Q: Which surface of the target does this minibinder cover?

A: The target is a YmaF family protein from Bacillota, possibly a single domain of it. The helical, 81-residue binder lies across several strands and their adjoining loops, a surface of aliphatic and aromatic side chains mixed with some charged ones. All structures and outcomes here are computed, and no experiment supports these judgments of interface quality.

Q: The target sequence is: MTVEPQGNFNSDHDSKKRTQTHVHEYLGSTKIDASVVPHNHRFAGVTGEAIPEGNSHVHQLFGNTDFFVGHLHELGAKTGPAIPVGKGRHIHFAYGKTTKDAGHIHEFIFATLIEDPSGKD

The starting binder is: GLSVRDVIRIIKRMRKPMNPMVPEEEGREERRGSRRLIRIFEKKLGKNLSAREMKRILLDFARENGLPLFRTLAIALFPNQ

Predicted complex (target, then binder):
Amino acid sequence: MTVEPQGNFNSDHDSKKRTQTHVHEYLGSTKIDASVVPHNHRFAGVTGEAIPEGNSHVHQLFGNTDFFVGHLHELGAKTGPAIPVGKGRHIHFAYGKTTKDAGHIHEFIFATLIEDPSGKD
Amino acid sequence: GLSVRDVIRIIKRMRKPMNPMVPEEEGREERRGSRRLIRIFEKKLGKNLSAREMKRILLDFARENGLPLFRTLAIALFPNQ
């Protein structure tokens, strides 16, 4: 007699939700805003896991800029789809606007680094 | 490694996906910059540029034009240069 595996009472009810996909490290700078004094902000972070979309996937991201000129901004975005860059690796582009602080926002546009865990060489 | 032709292809892909998520007025400088940068690399087709040389072109372009997008692209494409 073949015994079925005992049921898993994980609250997610879907073992695929536990499977790690991949993320992308990113770093960049916002565009300059001149409403106070001309400046931009720098940022770095890691996206969330891959989210299937159409025939590709995207990522969500959230983070903070550096503190500069007496303030910082929060940023969030959903990336565009994967863009192959050779050797089975890919990147994403992201666009967004920061939260408003000190009376202004900054636009940002950047490319992520390749995926982590990375594919093969 | 990536060729000059590969860099051109990637920059062209960047321009197209950005339009659906960015209003036409926003991202205009990046679109103009992309076109100019593509022309710069097109003049290099058939030449055997190193990764370091291609990265320098991207970084100089980003700095000279105030377009940090292309700095992030340079880092993403050529992280060890």

What does the replacement L2I do to this binder?

A: Leu2, in a binder loop, only grazes target Val85. The replacement is predicted to be neutral, so the start remains the running best. Ile2 grazes the same residue, as might be expected of a similar side chain, and binder Ile10 picks up target Ile83.

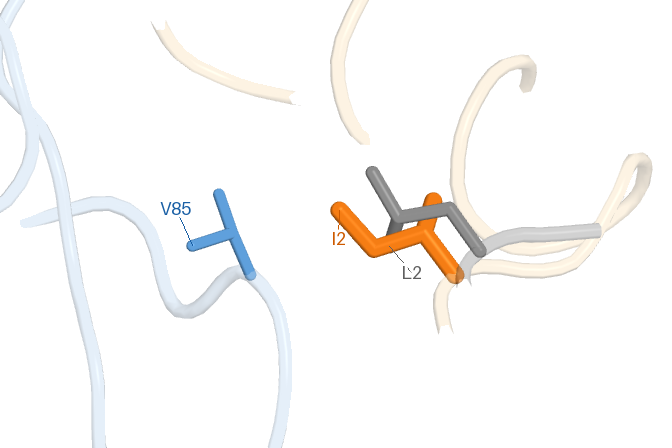
L2I is shown beside target Val85, with the old side chain gray, the new one orange and the target blue. The close-ups each come from a single predicted structure, whose polar contacts are dashed; the discussion ignores those that don't recur across predictions.

Q: What about I10V, in the first helix?

A: Binder Ile10 rests against target Val85. This candidate ranks about level with the start and is not kept. Val10 meets target Ile83 instead, so one hydrophobic contact may compensate for the other.

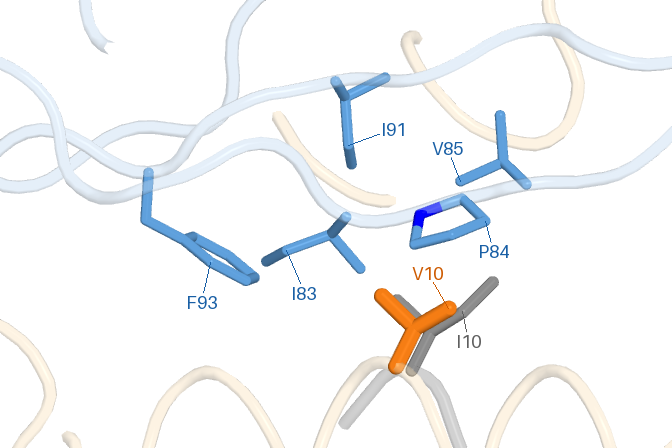
I10V is shown with target Ile83, Pro84, Val85, Ile91 and Phe93.

Q: And R13I, a turn further along?

A: Binder Arg13 lies against target Ile83. The candidate ranks better and becomes the running best. Ile13 keeps that contact and also reaches target Phe93. A plausible reading is that a long, charged side chain is a poor match for this nonpolar patch.

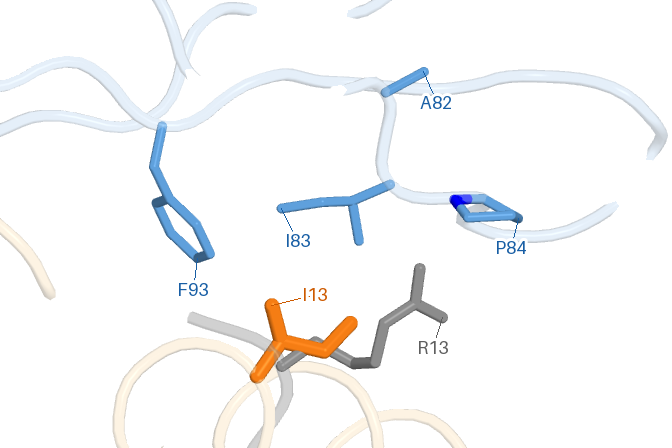
R13I is shown with target Ala82, Ile83, Pro84 and Phe93.

Q: With R13I carried forward, how does L58F fare?

A: Leu58, in the binder's third helix, has no lasting contact with the target. The predicted effect is strongly negative, and leucine stays. Phe58 makes no stable contact either, so the interface does not explain the drop. The larger ring may disturb the binder's own packing.

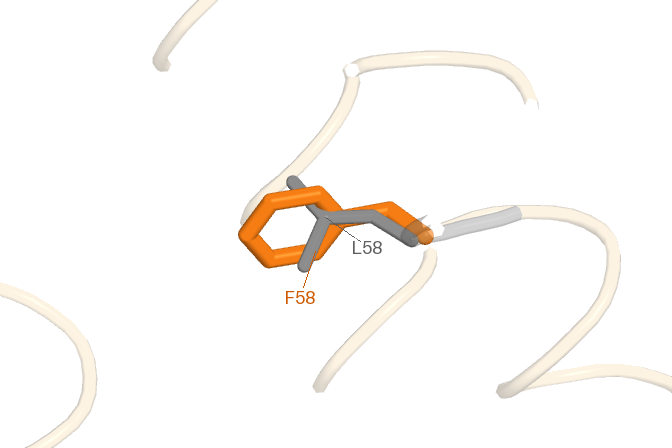
L58F is shown with no target residue near enough to draw.

Q: What happens with I10M?

A: In the running best, binder Ile10 sits against target Ile83 and Val85. The candidate ranks far worse and is dropped. It cannot be placed reliably on the target. Since valine is tolerated here, the site may prefer a compact, beta-branched side chain to a long, flexible one.

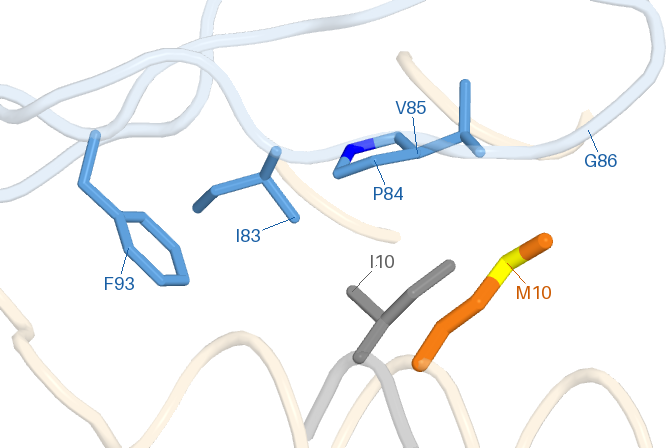
I10M is shown with target Ile83, Pro84, Val85, Gly86 and Phe93.

Q: How about E26D, in the second helix?

A: Binder Glu26 packs against and hydrogen-bonds to target Tyr95, forms a salt bridge with target Lys97, and lies near the like charge of target Glu107. The replacement is predicted to be harmless, but is not adopted. Asp26 reproduces all these interactions, suggesting that the shorter acid reaches far enough.

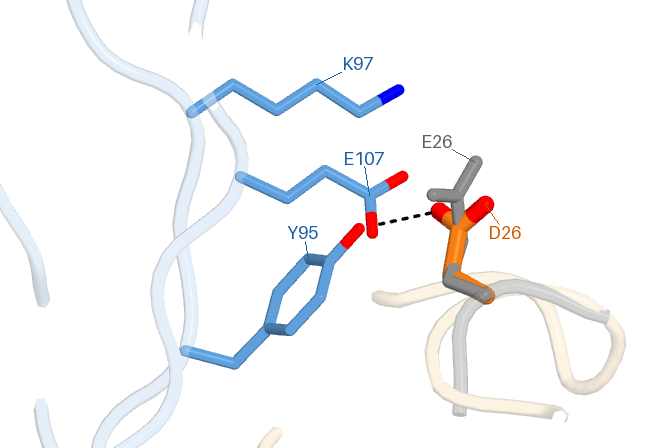
E26D is shown with target Tyr95, Lys97 and Glu107.

Q: What does L45E do?

A: Leu45 lies in a binder loop and does not consistently touch the target. The ranking is essentially unchanged, and the running best stands. Glu45 also finds no regular partner. Elsewhere, binder Glu30 gains packing with target Lys31, and binder Pro68 with target Ser29, to no evident advantage.

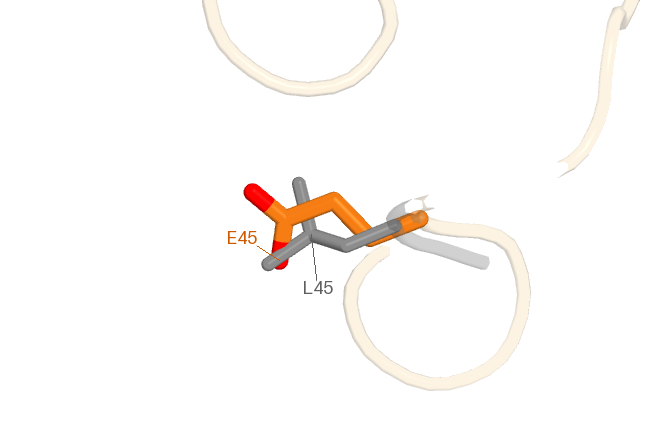
L45E is shown with no target residue in drawing range.

Q: Back near the start of the chain, what about L2Q?

A: In the running best, binder Leu2 presses against target Val85. The candidate underperforms in silico and is set aside. Gln2 hydrogen-bonds to that valine's backbone, and binder Pro68 gains contact with target Ser29. With isoleucine tolerated earlier, the polar bond seems a poor exchange for a nonpolar contact.

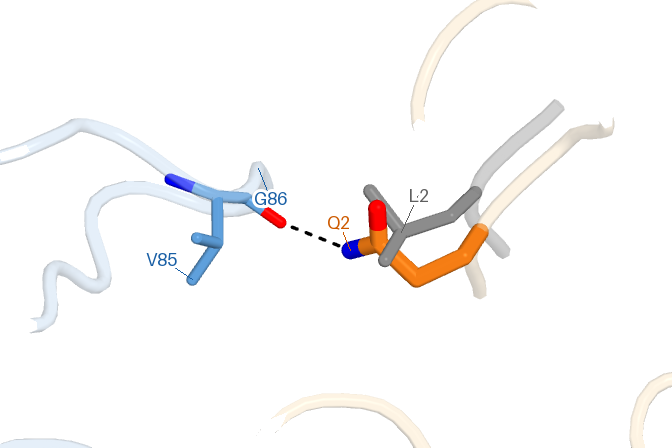
L2Q is shown with target Val85 and Gly86.

Q: How does R9W compare?

A: Arg9, in the binder's first helix, donates a hydrogen bond to the backbone of target Pro84. The replacement is predicted to be deleterious, so arginine stays. Trp9 leans on that proline, and binder Arg71 gains a hydrogen bond to target Ser29. These additions apparently do not offset the lost backbone bond or the added bulk.

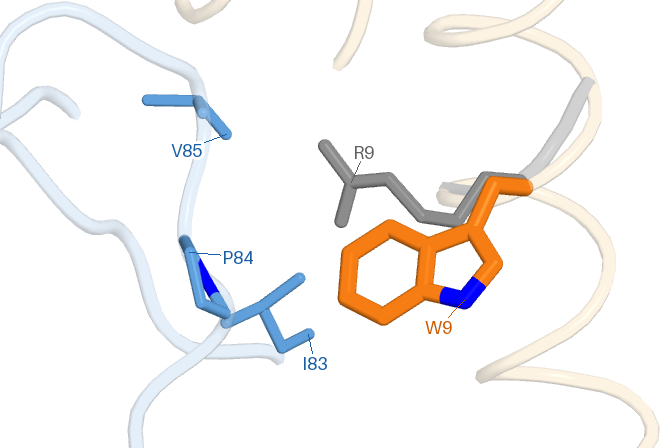
R9W is shown with target Ile83, Pro84 and Val85.

Q: What about L77P, in the fourth helix?

A: Binder Leu77 nestles against target Val85. The replacement is predicted to be very harmful and is discarded. No dependable bound arrangement emerges. Proline lacks the amide hydrogen used in helical bonding, so it may distort the helix as well as remove leucine's reach.

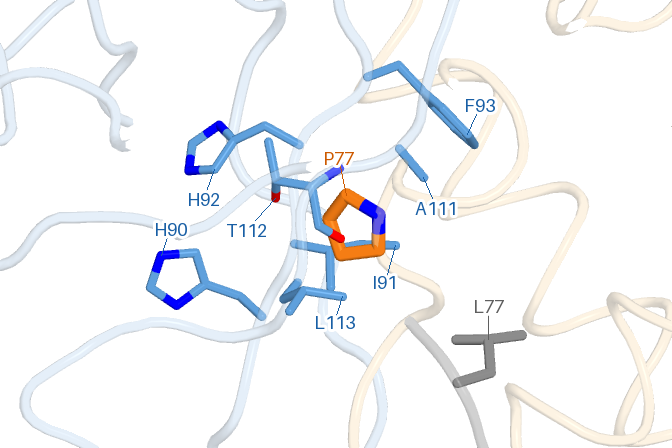
L77P is laid onto the earlier design's pose, with target residues including Ile91, Phe93, Ala111 and Leu113.

Q: And M21V?

A: Met21, at the end of the binder's first helix, just brushes target Gly80 and Tyr95. The predicted effect is negligible, and methionine is retained. Val21 has no persistent target contact, which suggests that those light touches contribute little in this design.

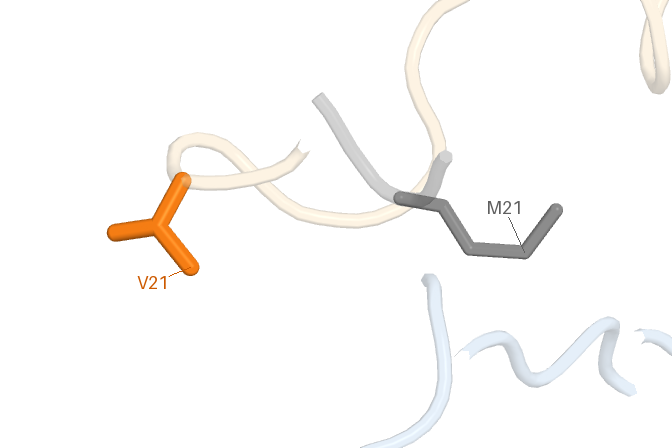
M21V is shown with the old binder laid onto the new pose and no target residue close enough to draw.

Q: What comes of L77F?

A: This again replaces the binder leucine that meets target Val85. The candidate underperforms badly in silico and is not kept. Its placement is too uncertain to assign contacts. Phenylalanine is hydrophobic and compatible with a helix, so this result and the proline one together point to a need for leucine's size and shape.

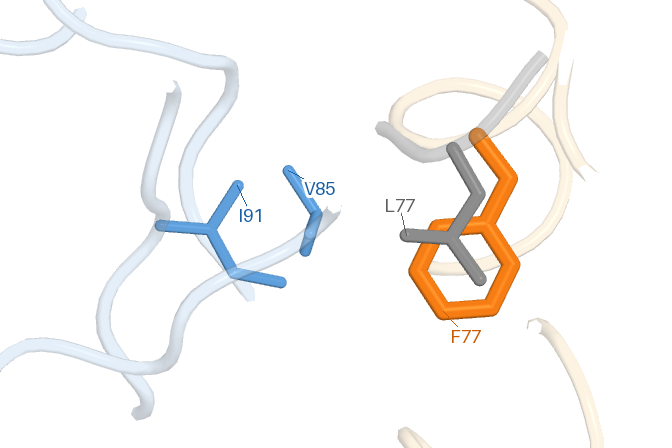
L77F is shown with target Val85 and Ile91.

Q: How does I13S turn out?

A: Binder Ile13 contacts target Ile83 and Phe93. The replacement is predicted to be neutral, and isoleucine stays. Of those two partners, Ser13 keeps only Ile83. The earlier gain from R13I therefore probably owes more to removing arginine than to reaching the aromatic ring, since a small polar residue does about as well.

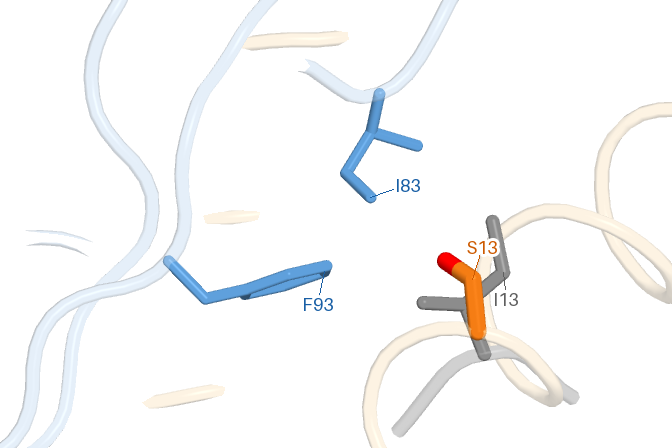
I13S is shown with target Ile83 and Phe93.

Q: What about T72N?

A: Thr72, in the binder's fourth helix, lies against target Phe110 and hydrogen-bonds to the backbone of target Ala111. The candidate ranks far worse, so threonine remains. Asn72 still touches the ring but bonds to the backbone of target Leu27 instead, while binder Leu73 loses its packing with target Ala111. Losing both links to that alanine may account for the decline.

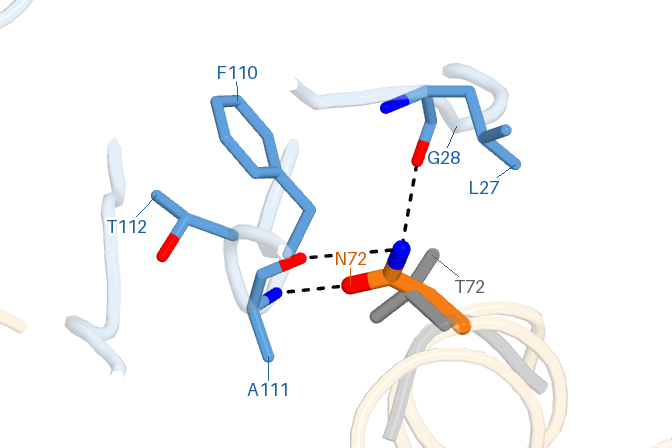
T72N is shown with target Leu27, Gly28, Phe110, Ala111 and Thr112.

Q: And A76V, on the same helix?

A: Binder Ala76 tucks against target Leu113. The replacement is predicted to be strongly deleterious and is dropped. The modelled complex is unreliable, so the cause is uncertain. Valine's extra methyl groups may crowd a spot where the helix runs close to the target.

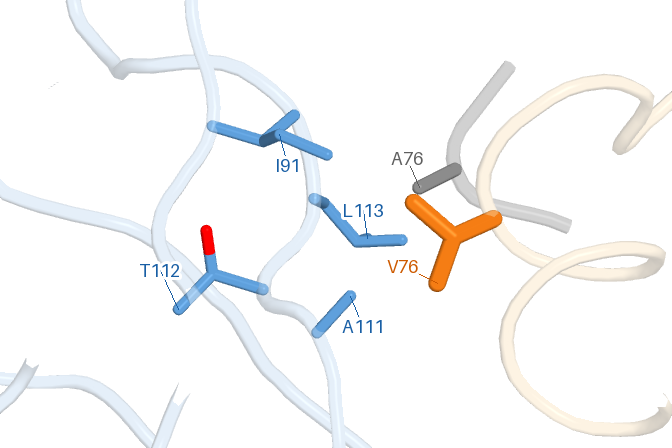
A76V is shown with target Ile91, Ala111, Thr112 and Leu113.

Q: What does I75M do, next door?

A: Binder Ile75 lightly touches target Leu27 and Leu113. The candidate ranks about the same, leaving the running best in place. Met75 skims only the latter, consistent with a tolerant position at the rim. Binder Glu26 gains packing with target Lys97, and binder Glu29 a salt bridge with target Lys31, without a clear payoff.

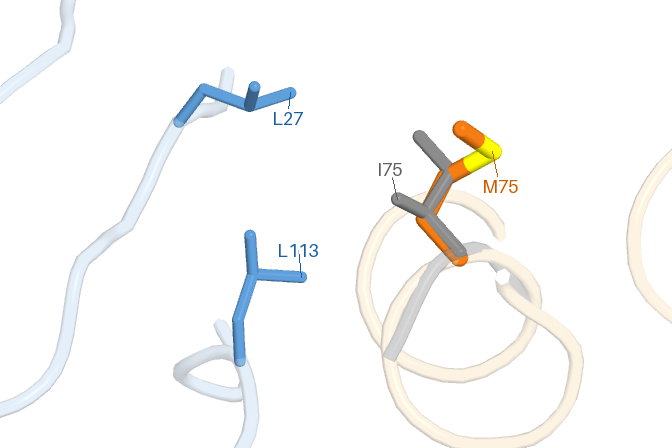
I75M is shown with target Leu27 and Leu113.

Q: How does P20K fare?

A: Pro20, in the binder's first helix, makes no sustained contact with the target. The candidate outperforms the running best by a wide margin in silico and takes its place. Lys20 has no regular partner either, but its neighbors shift. Binder Met14 gains target Ile83, binder Pro17 gains target Phe93, and binder Met21 gains target Thr79. Meanwhile, binder Leu2 loses its packing with target Val85, and binder Glu26 loses its bond and packing with target Tyr95. The benefit looks indirect: removing proline may let this end of the helix settle more closely onto the target.

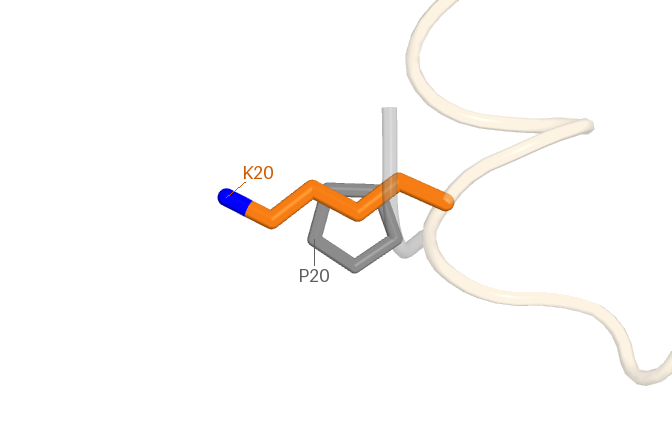
P20K is shown with no target residue near enough to include.

Q: With both R13I and P20K in place, what does T72N do?

A: Binder Thr72 still meets target Phe110 and bonds to the backbone of target Ala111. This time the replacement is predicted to be harmless, though it is not carried forward. Asn72 bonds to the backbones of both target Leu27 and Ala111 and packs against the alanine, as binder Leu69 now does too. Keeping hold of that alanine may be why the same replacement fares differently in this background.

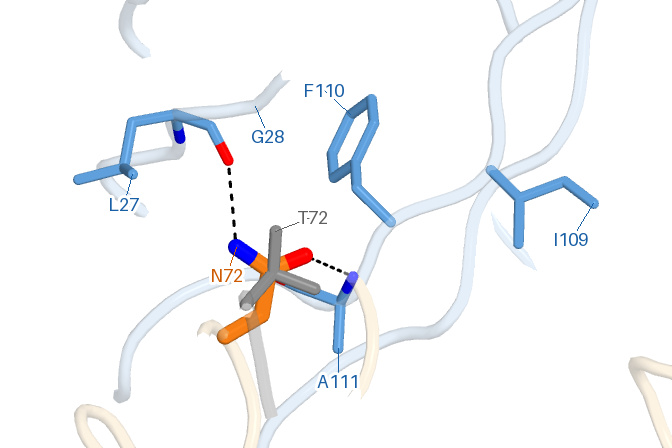
T72N is shown with target Leu27, Gly28, Ile109, Phe110 and Ala111.

Q: What about L73K?

A: Leu73, in the binder's fourth helix, now makes only glancing contact with target Ile91 and Ala111. The predicted effect is sharply negative, and leucine is kept. No trustworthy placement is found for the candidate. Lysine may bring a charge into nonpolar surroundings, which can be costly even where the original contact is light.

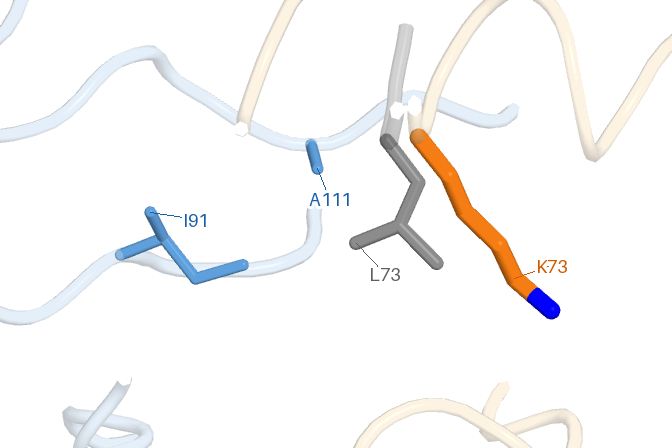
L73K is shown with target Ile91 and Ala111.

Q: Which design is best overall?

A: It is the one carrying R13I and P20K, which ranks far better than the start and has a confidently predicted interface. Its sequence is: GLSVRDVIRIIKIMRKPMNKMVPEEEGREERRGSRRLIRIFEKKLGKNLSAREMKRILLDFARENGLPLFRTLAIALFPNQ

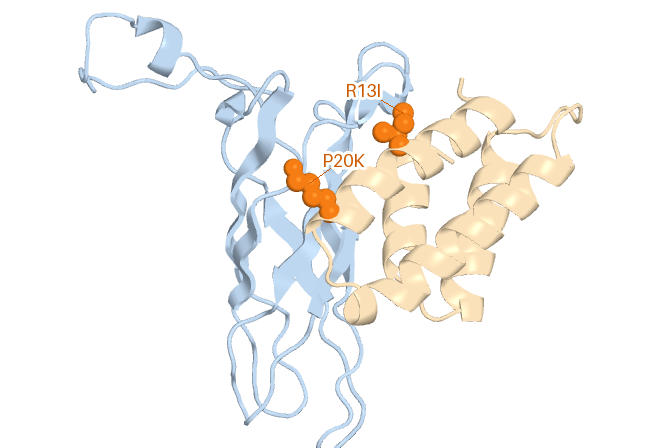
The whole final complex is shown with the target pale blue, the binder pale orange and the R13I and P20K side chains as orange spheres.

Q: So what does this target want from a binder?

A: The predictions favor closely fitted nonpolar side chains over target Ile83, Val85 and Phe93. The binder's first helix supplies Ile10, Ile13, Met14, Pro17, Met18 and Met21, followed by Val22 and Pro23 against target Tyr95. Binder position 10 favors a compact branched residue, position 13 isoleucine or serine over arginine, and position 20 lysine over proline.

On the fourth helix, binder Leu69 covers target Phe93, Ile109 and Phe110. The predictions favor a hydrogen bond from binder position 72 to the backbone of target Ala111, a small alanine at 76, and leucines at 73 and 77. Binder Glu30 adds a salt bridge with target Lys31, although no replacement tests it or binder Leu69.

The binder changes they advise against are methionine at 10, valine at 76, lysine at 73, and proline or phenylalanine at 77, with smaller penalties for glutamine at 2 and tryptophan at 9. They also disfavor phenylalanine at 58, which, like position 20, suggests that residues off the interface matter through the shape they give the binder.